The chemical problem at this site is how to cover a largely greasy surface without stranding the polar groups scattered through it. The target, an ester cyclase from Cytophagales, presents aromatic rings and leucines on its helices and loops, interspersed with glutamines, a threonine and exposed backbone. Any of those polar groups that a binder shields from water needs another hydrogen-bonding partner.

The target sequence is: MAQSEANKAIVRRYWFELWNDKNGSVLDEIAVEDVKFHFPPGQAHQPPTLRKWFETALIAFPDVHFTLHDELADGDKVVSRWSYEATNTGQFLGRDTTGLKVYDQGIDIFRIDNGKIVEMWVAQDSLGLLQQLKVL

The starting design, a minibinder of 68 residues, is: MKTLKERLEEKIEKYNVEDVPGYDEDFADQLYDAAERGDLDAVLVLLFGLYMGYPSENFDIFIDDFLR

Predicted complex (target, then binder):
Amino acid sequence: MAQSEANKAIVRRYWFELWNDKNGSVLDEIAVEDVKFHFPPGQAHQPPTLRKWFETALIAFPDVHFTLHDELADGDKVVSRWSYEATNTGQFLGRDTTGLKVYDQGIDIFRIDNGKIVEMWVAQDSLGLLQQLKVL
Amino acid sequence: MKTLKERLEEKIEKYNVEDVPGYDEDFADQLYDAAERGDLDAVLVLLFGLYMGYPSENFDIFIDDFLR
């Protein structure tokens, strides 16, 4: 119980301080340098860092806002069911600022070790995002 | 009459996309498997993932030209 609550507190900092407050320095406090970051299906490559993923997302979607719908914790794992809304007002995948508003929902699983995120699994609708941005 | 695979190969070469750090053998295999079956949606999802890790002006130009 106490460990699960401590682990959920780390993950709430990920959503609210890192993403919603746009505070990249939080990653130094809540995650190891080499987080194993598992991408959505169809991205089989040497992964970029979690920090680079965050930075790229904020260029494209500087107003992104996550809402956390469910939090579950058991053992060393925390599960977040989330949604976000954002507006494409920065450079993204060959498109110069479309002004389009996007929504997505998904689930992340976090593995916590010694008070830090060490591994993540992300499930999101990447194709749906590209469709909303009219890349397709 | 270029296939999706042929168009992709041409633009990958033109813009040196193979030099992108995340472009390894596993990525390339998945990318060209999707292209071989004509699955543009799968191709674009894979390229999205590569872009998110290694965005660049050259990559932006590559995508614009590939989708033209």

Nothing here has been measured; both the structures and the effects of mutations are computed predictions.

At the start, the binder's third helix supplies much of the interface, setting Phe48, Tyr51 and Met52 against a patch that includes the target's Trp53, Phe92 and Leu93. The second helix lies by target Ala44 and His45, and the fourth meets the target loop from Gln91 to Gly94. Each variant is compared with the parent sequence, meaning the best design so far.

The first variant, p.Gln30Arg, is expected to be a much weaker binder. Gln30, in the second helix, rests against the target's Ala44, but with arginine the model cannot place the binder reliably. A longer, charged side chain may be hard to accommodate beside that loop.

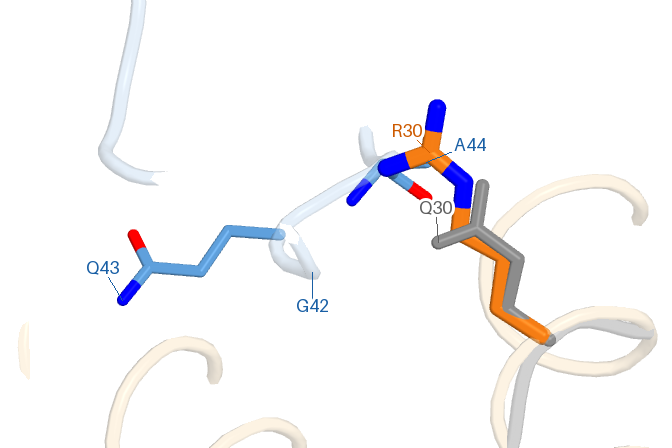
The p.Gln30Arg variant is overlaid on the parent pose near target Gly42, Gln43 and Ala44, with the old side chain gray, the new one orange and target residues blue. Throughout, dashed lines are the polar contacts of just the one model drawn; the text follows the consensus of the predictions, so the two can differ.

The mutation p.Tyr51Leu is predicted to diminish binding sharply. From the third helix, Tyr51 lies against target Phe92 and Leu93 and hydrogen-bonds to the Leu93 backbone. The leucine variant has no dependable docking arrangement. Hydrophobicity alone seems insufficient, although this change cannot separate the value of the ring from that of its hydroxyl.

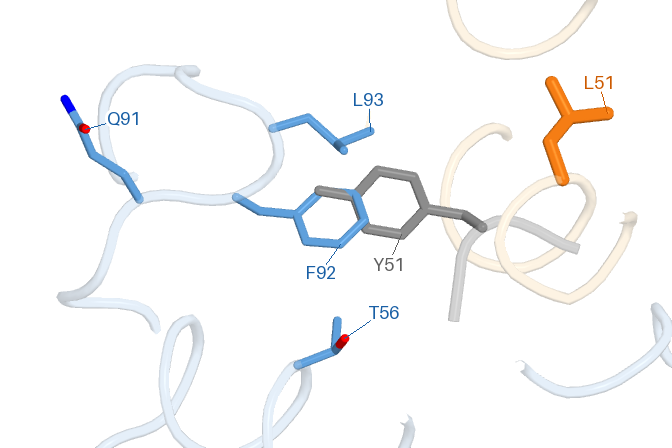
Target Thr56, Gln91, Phe92 and Leu93 are shown around p.Tyr51Leu.

Next, p.Tyr54Arg is expected to reduce affinity. This binder loop tyrosine only grazes target Gln46, Pro47 and Pro48, yet replacing it leaves the binding mode uncertain. Such light contacts do not explain the result; perhaps the ring supports the binder's own loop.

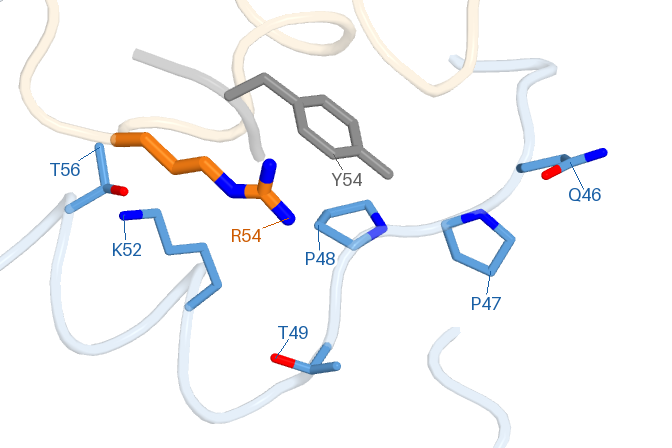
The p.Tyr54Arg variant is superimposed on the parent pose beside target Gln46, Pro47, Pro48 and Lys52.

With p.Phe48Ile, the complex is predicted to be greatly destabilized. Phe48 sits at the heart of the interface, among target Trp53, Phe92, Ser126, Leu129 and Leu130. Isoleucine yields no convincing complex, probably because a shorter, branched side chain cannot span the space that the ring fills.

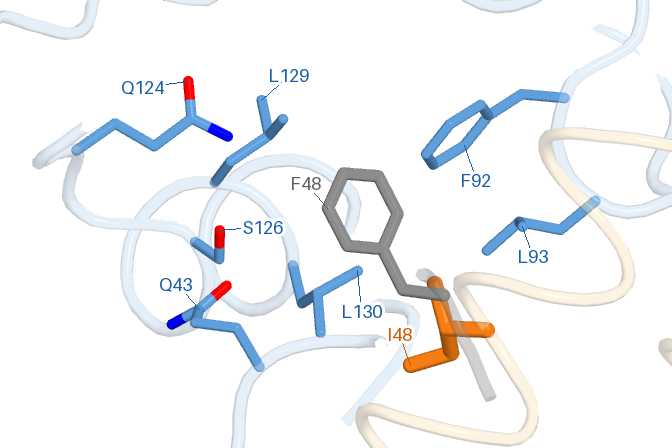
This view of p.Phe48Ile includes target Phe92, Gln124, Ser126, Leu129 and Leu130.

At the same position, p.Phe48Tyr is expected to enhance affinity. Tyrosine keeps the phenylalanine's partners, adds target Pro41 and forms a hydrogen bond to target Gln124. Elsewhere, binder Tyr51 gains contact with target Thr56, while binder Phe59 loses target Leu93. Taken with the isoleucine result, this suggests a pocket that suits an aromatic ring and offers a polar partner at its tip. This variant becomes the parent sequence.

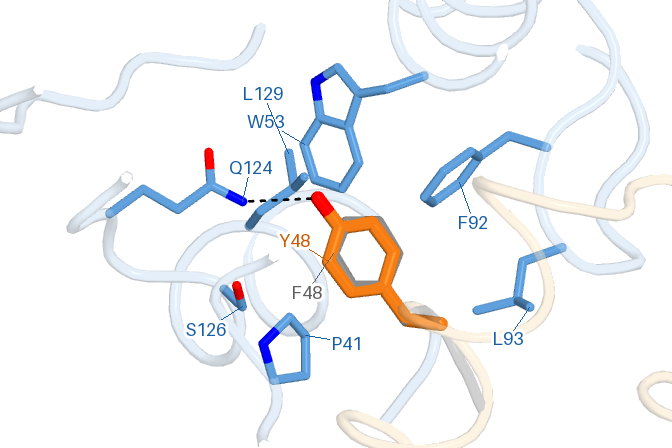
The p.Phe48Tyr mutation appears with target Pro41, Trp53, Phe92, Gln124 and Ser126.

On that background, p.Pro55Ala is predicted to be very harmful. Pro55, in the loop after the third helix, leans on target Lys52 and Thr56, and with alanine the binder's placement becomes unreliable. Alanine offers less surface and frees a backbone that proline restrains, and either could matter.

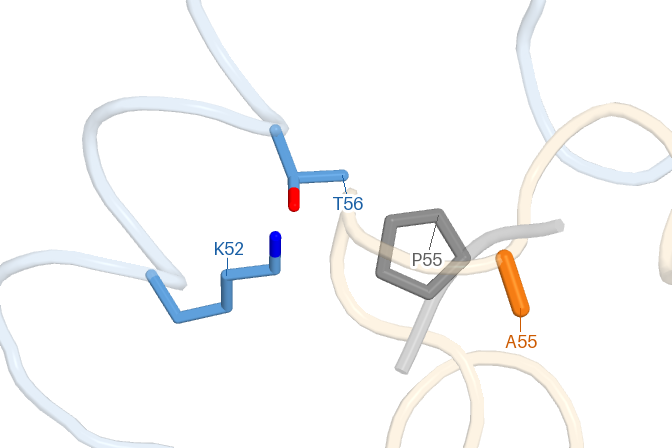
The p.Pro55Ala variant is laid over the parent pose next to target Lys52 and Thr56.

A large drop in affinity is expected from p.Val45Leu. In the parent sequence, this third-helix valine fits against target Pro41 and Leu127; with leucine, no well-defined complex emerges. Since leucine is also hydrophobic and generally favors helices, its extra reach in a snug space is the likelier trouble.

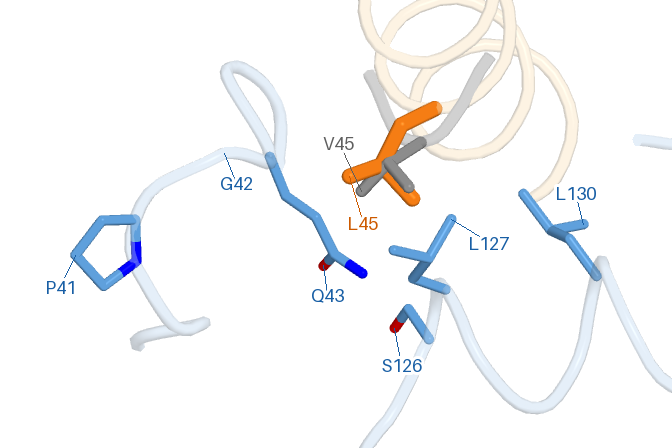
Target Pro41, Gly42, Ser126 and Leu127 frame p.Val45Leu.

The charge reversal p.Asp60Lys is predicted to destabilize the complex severely. Asp60, in the fourth helix, touches target Gln91 and Gly94 and hydrogen-bonds to the backbone of Leu93 and Gly94. A carboxylate can accept hydrogen bonds from backbone amides, whereas lysine's ammonium group cannot, which may be why the model fails to settle on an interface.

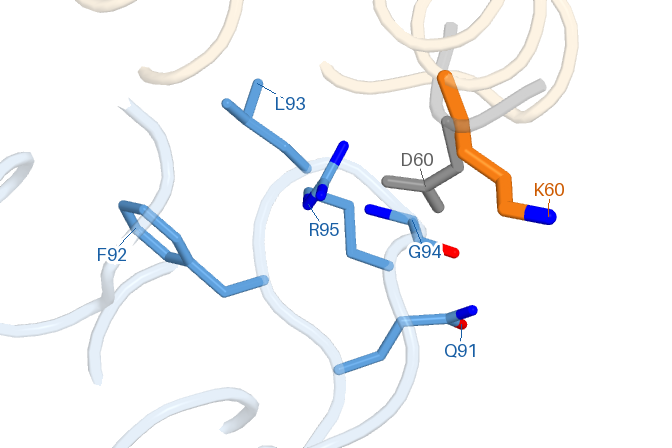
The p.Asp60Lys mutation is drawn beside the target segment from Gln91 to Arg95.

The p.Met52Trp variant is expected to be a far weaker binder. Met52 nestles among target Phe39, Trp53, Thr56, Ala57 and Phe92, and its backbone hydrogen-bonds to Thr56. Tryptophan leaves the docking unresolved. A bulky, rigid indole presumably cannot follow the contours that a flexible methionine can.

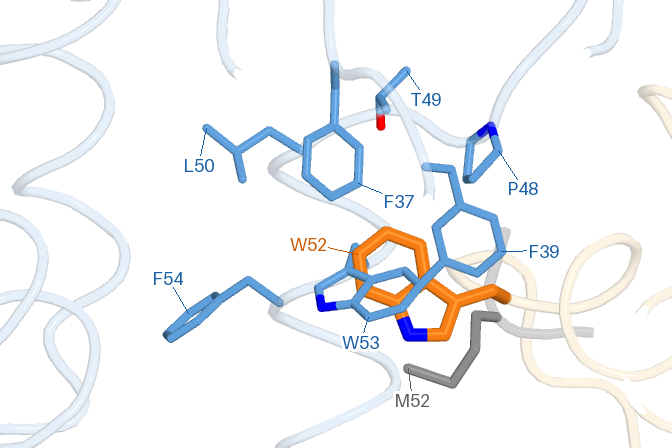
Overlaid on the parent pose, p.Met52Trp is shown with target Phe37, Phe39, Trp53 and Phe54.

Back in the binder loop, p.Pro55Gln is predicted to diminish binding greatly. Proline's contacts with target Lys52 and Thr56 give way to an arrangement too uncertain to interpret. With both a small residue and a longer polar one faring badly, the proline ring itself appears important, for its shape or its rigidity.

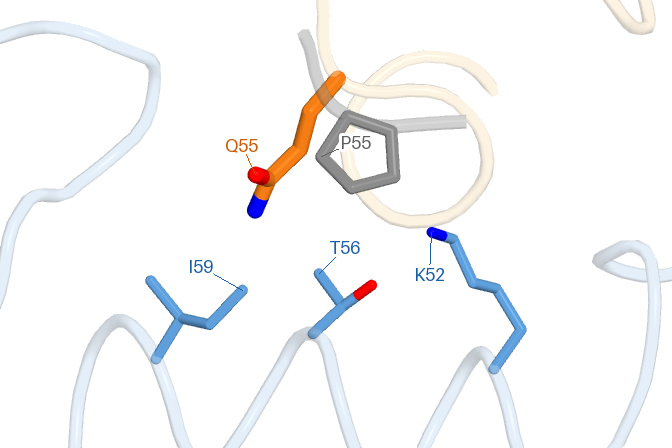
Target Lys52, Thr56 and Ile59 accompany p.Pro55Gln.

The mutation p.Asp60Ala is expected to reduce affinity substantially. Alanine still touches target Gly94, but loses Gln91 and the hydrogen bonds to the Leu93 and Gly94 backbone. Binder Asp41 also parts from target Leu136, and binder Met52 from target Phe92. The lysine result therefore probably reflects more than an unwelcome positive charge, since simply removing the carboxylate is costly too.

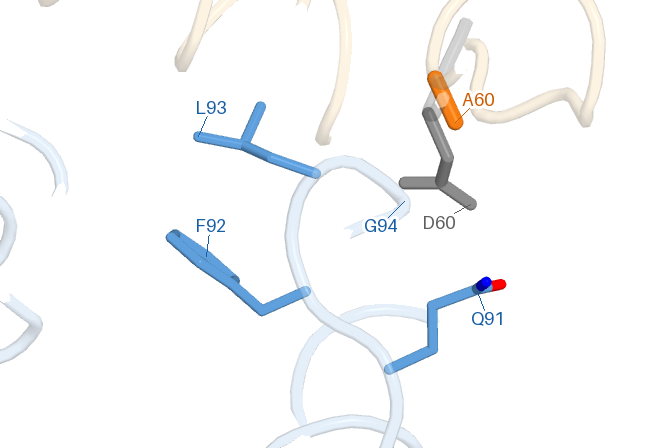
The p.Asp60Ala mutation is seen alongside target Gln91, Phe92, Leu93 and Gly94.

Exchanging isomers in p.Leu47Ile is predicted to be highly harmful. Leu47, in the third helix, merely brushes target Leu93, and isoleucine makes no lasting contact. The interface shifts elsewhere: binder Met52 and Phe59 gain target Leu93, and binder Glu57 gains target Gly94, while binder Asp24 loses its packing and backbone hydrogen bond with target His45, and binder Asp41 loses target Leu136. The local contacts explain little, but branching next to the backbone may disturb how the helices sit together.

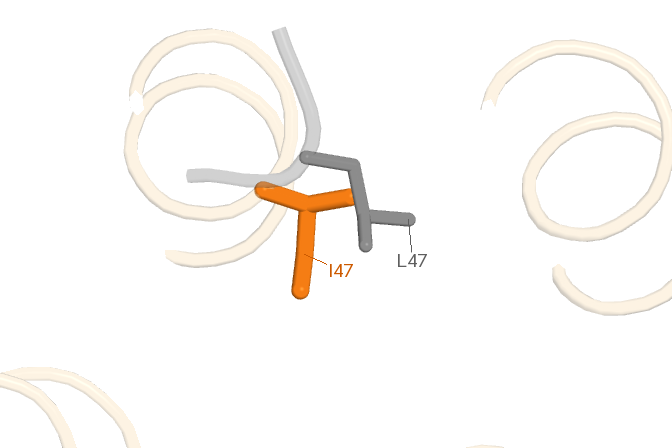
The p.Leu47Ile mutation is shown with no target residue near enough to draw.

For p.Asp33Glu, the prediction is a harmless change, with binding about the same. Neither acid at this second-helix position engages the target consistently, so lengthening the side chain while keeping its charge presumably disturbs little. The parent sequence retains Asp33.

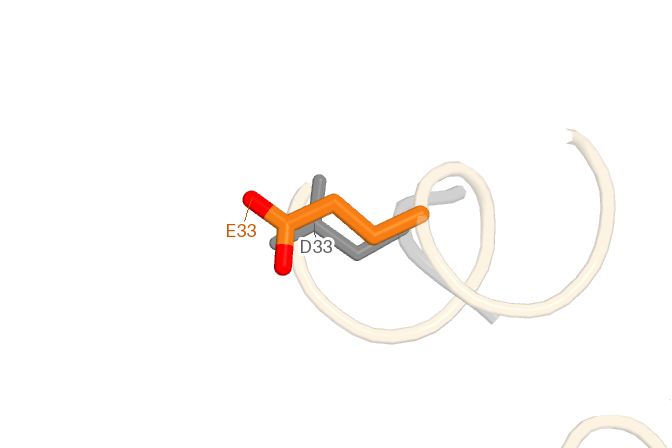
This close-up shows p.Asp33Glu, with the target too distant to appear.

The p.Met52Ile mutation is predicted to destabilize the complex markedly. Where methionine reaches in among target Phe39, Trp53 and Phe92, isoleucine gives no trustworthy binding geometry. It is similar in volume but shorter and branched. Together with the tryptophan result, this points to a need for a slender, adaptable chain.

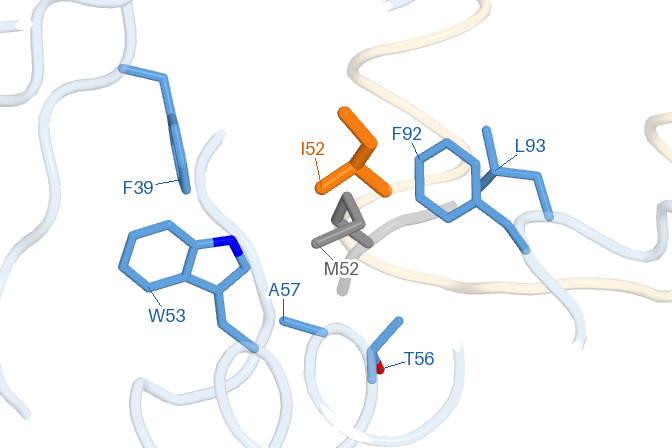
Target Phe39, Trp53, Thr56, Ala57 and Phe92 surround p.Met52Ile.

Trimming a third-helix side chain with p.Leu44Ala is predicted to boost binding. Alanine maintains the contact that leucine makes with target Leu136, which now also meets binder Leu40 and no longer touches binder Asp41. The smaller residue may let the target's terminal leucine settle more comfortably against the helix, and alanine's strong helical preference could help. The mutation joins Tyr48 in the parent sequence.

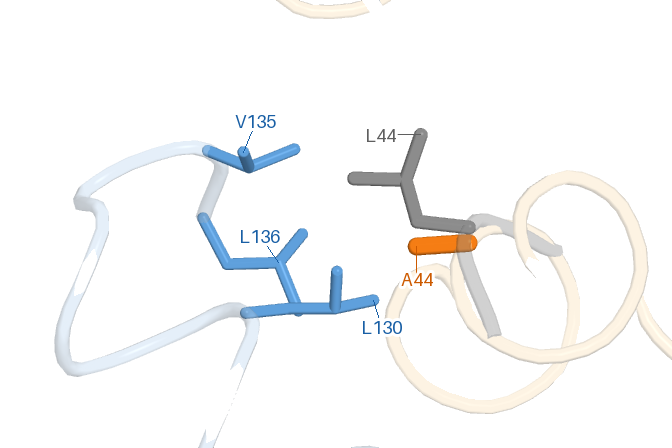
The p.Leu44Ala mutation is pictured with target Leu130, Val135 and Leu136.

The p.Asp41Phe variant is expected to be a considerably weaker binder. Asp41, early in the third helix, lies against target Leu127, but with phenylalanine the model finds no secure placement. A ring might seem a natural partner for leucine, so that contact does not explain the loss. The ring may be too bulky, or the aspartate may stabilize the start of the helix.

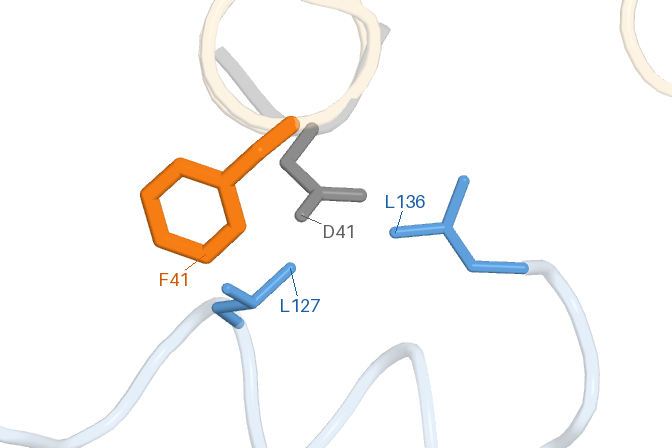
The p.Asp41Phe variant is superimposed on the parent pose near target Leu127 and Leu136.

The best design overall is p.Leu44Ala + p.Phe48Tyr, which is expected to be a much stronger binder than the start and has a confidently modelled interface.

Its sequence is: MKTLKERLEEKIEKYNVEDVPGYDEDFADQLYDAAERGDLDAVAVLLYGLYMGYPSENFDIFIDDFLR

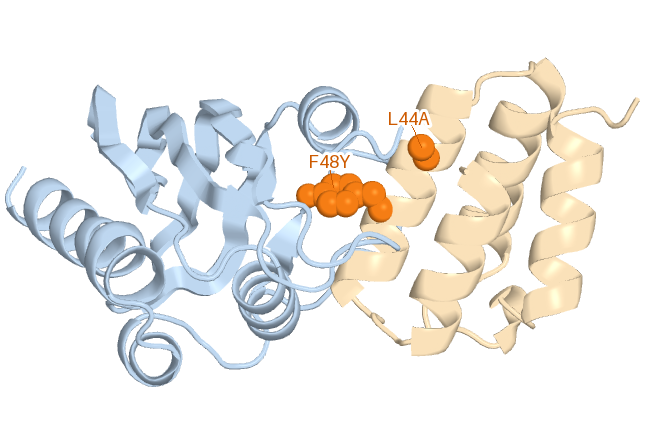
The whole final complex shows the target in pale blue and the binder in pale orange, with the side chains from p.Leu44Ala + p.Phe48Tyr as orange spheres.

For this target, the predictions favor a closely fitted hydrophobic core with well-placed hydrogen bonds. Binder position 48 does best with tyrosine, whose ring lies among target Trp53, Phe92, Leu129 and Leu130 while it bonds to Gln124. Position 51 also favors tyrosine, covering target Phe92 and Leu93 and engaging the backbone there. Position 52 suits a flexible, unbranched methionine beside target Trp53 and Thr56.

Around that core, the predictions prefer a compact valine at binder position 45 against target Leu127, a small alanine at 44 against target Leu136, proline at 55 against target Lys52 and Thr56, and aspartate at 60 to accept hydrogen bonds from the target's Gln91 to Gly94 loop. They argue against added bulk at binder positions 41, 45 and 52, isoleucine at 47, 48 and 52, arginine at 30 and 54, and loss of the carboxylate at 60. Even binder residues that hardly meet the target, such as Leu47 and Tyr54, are predicted to be worth keeping.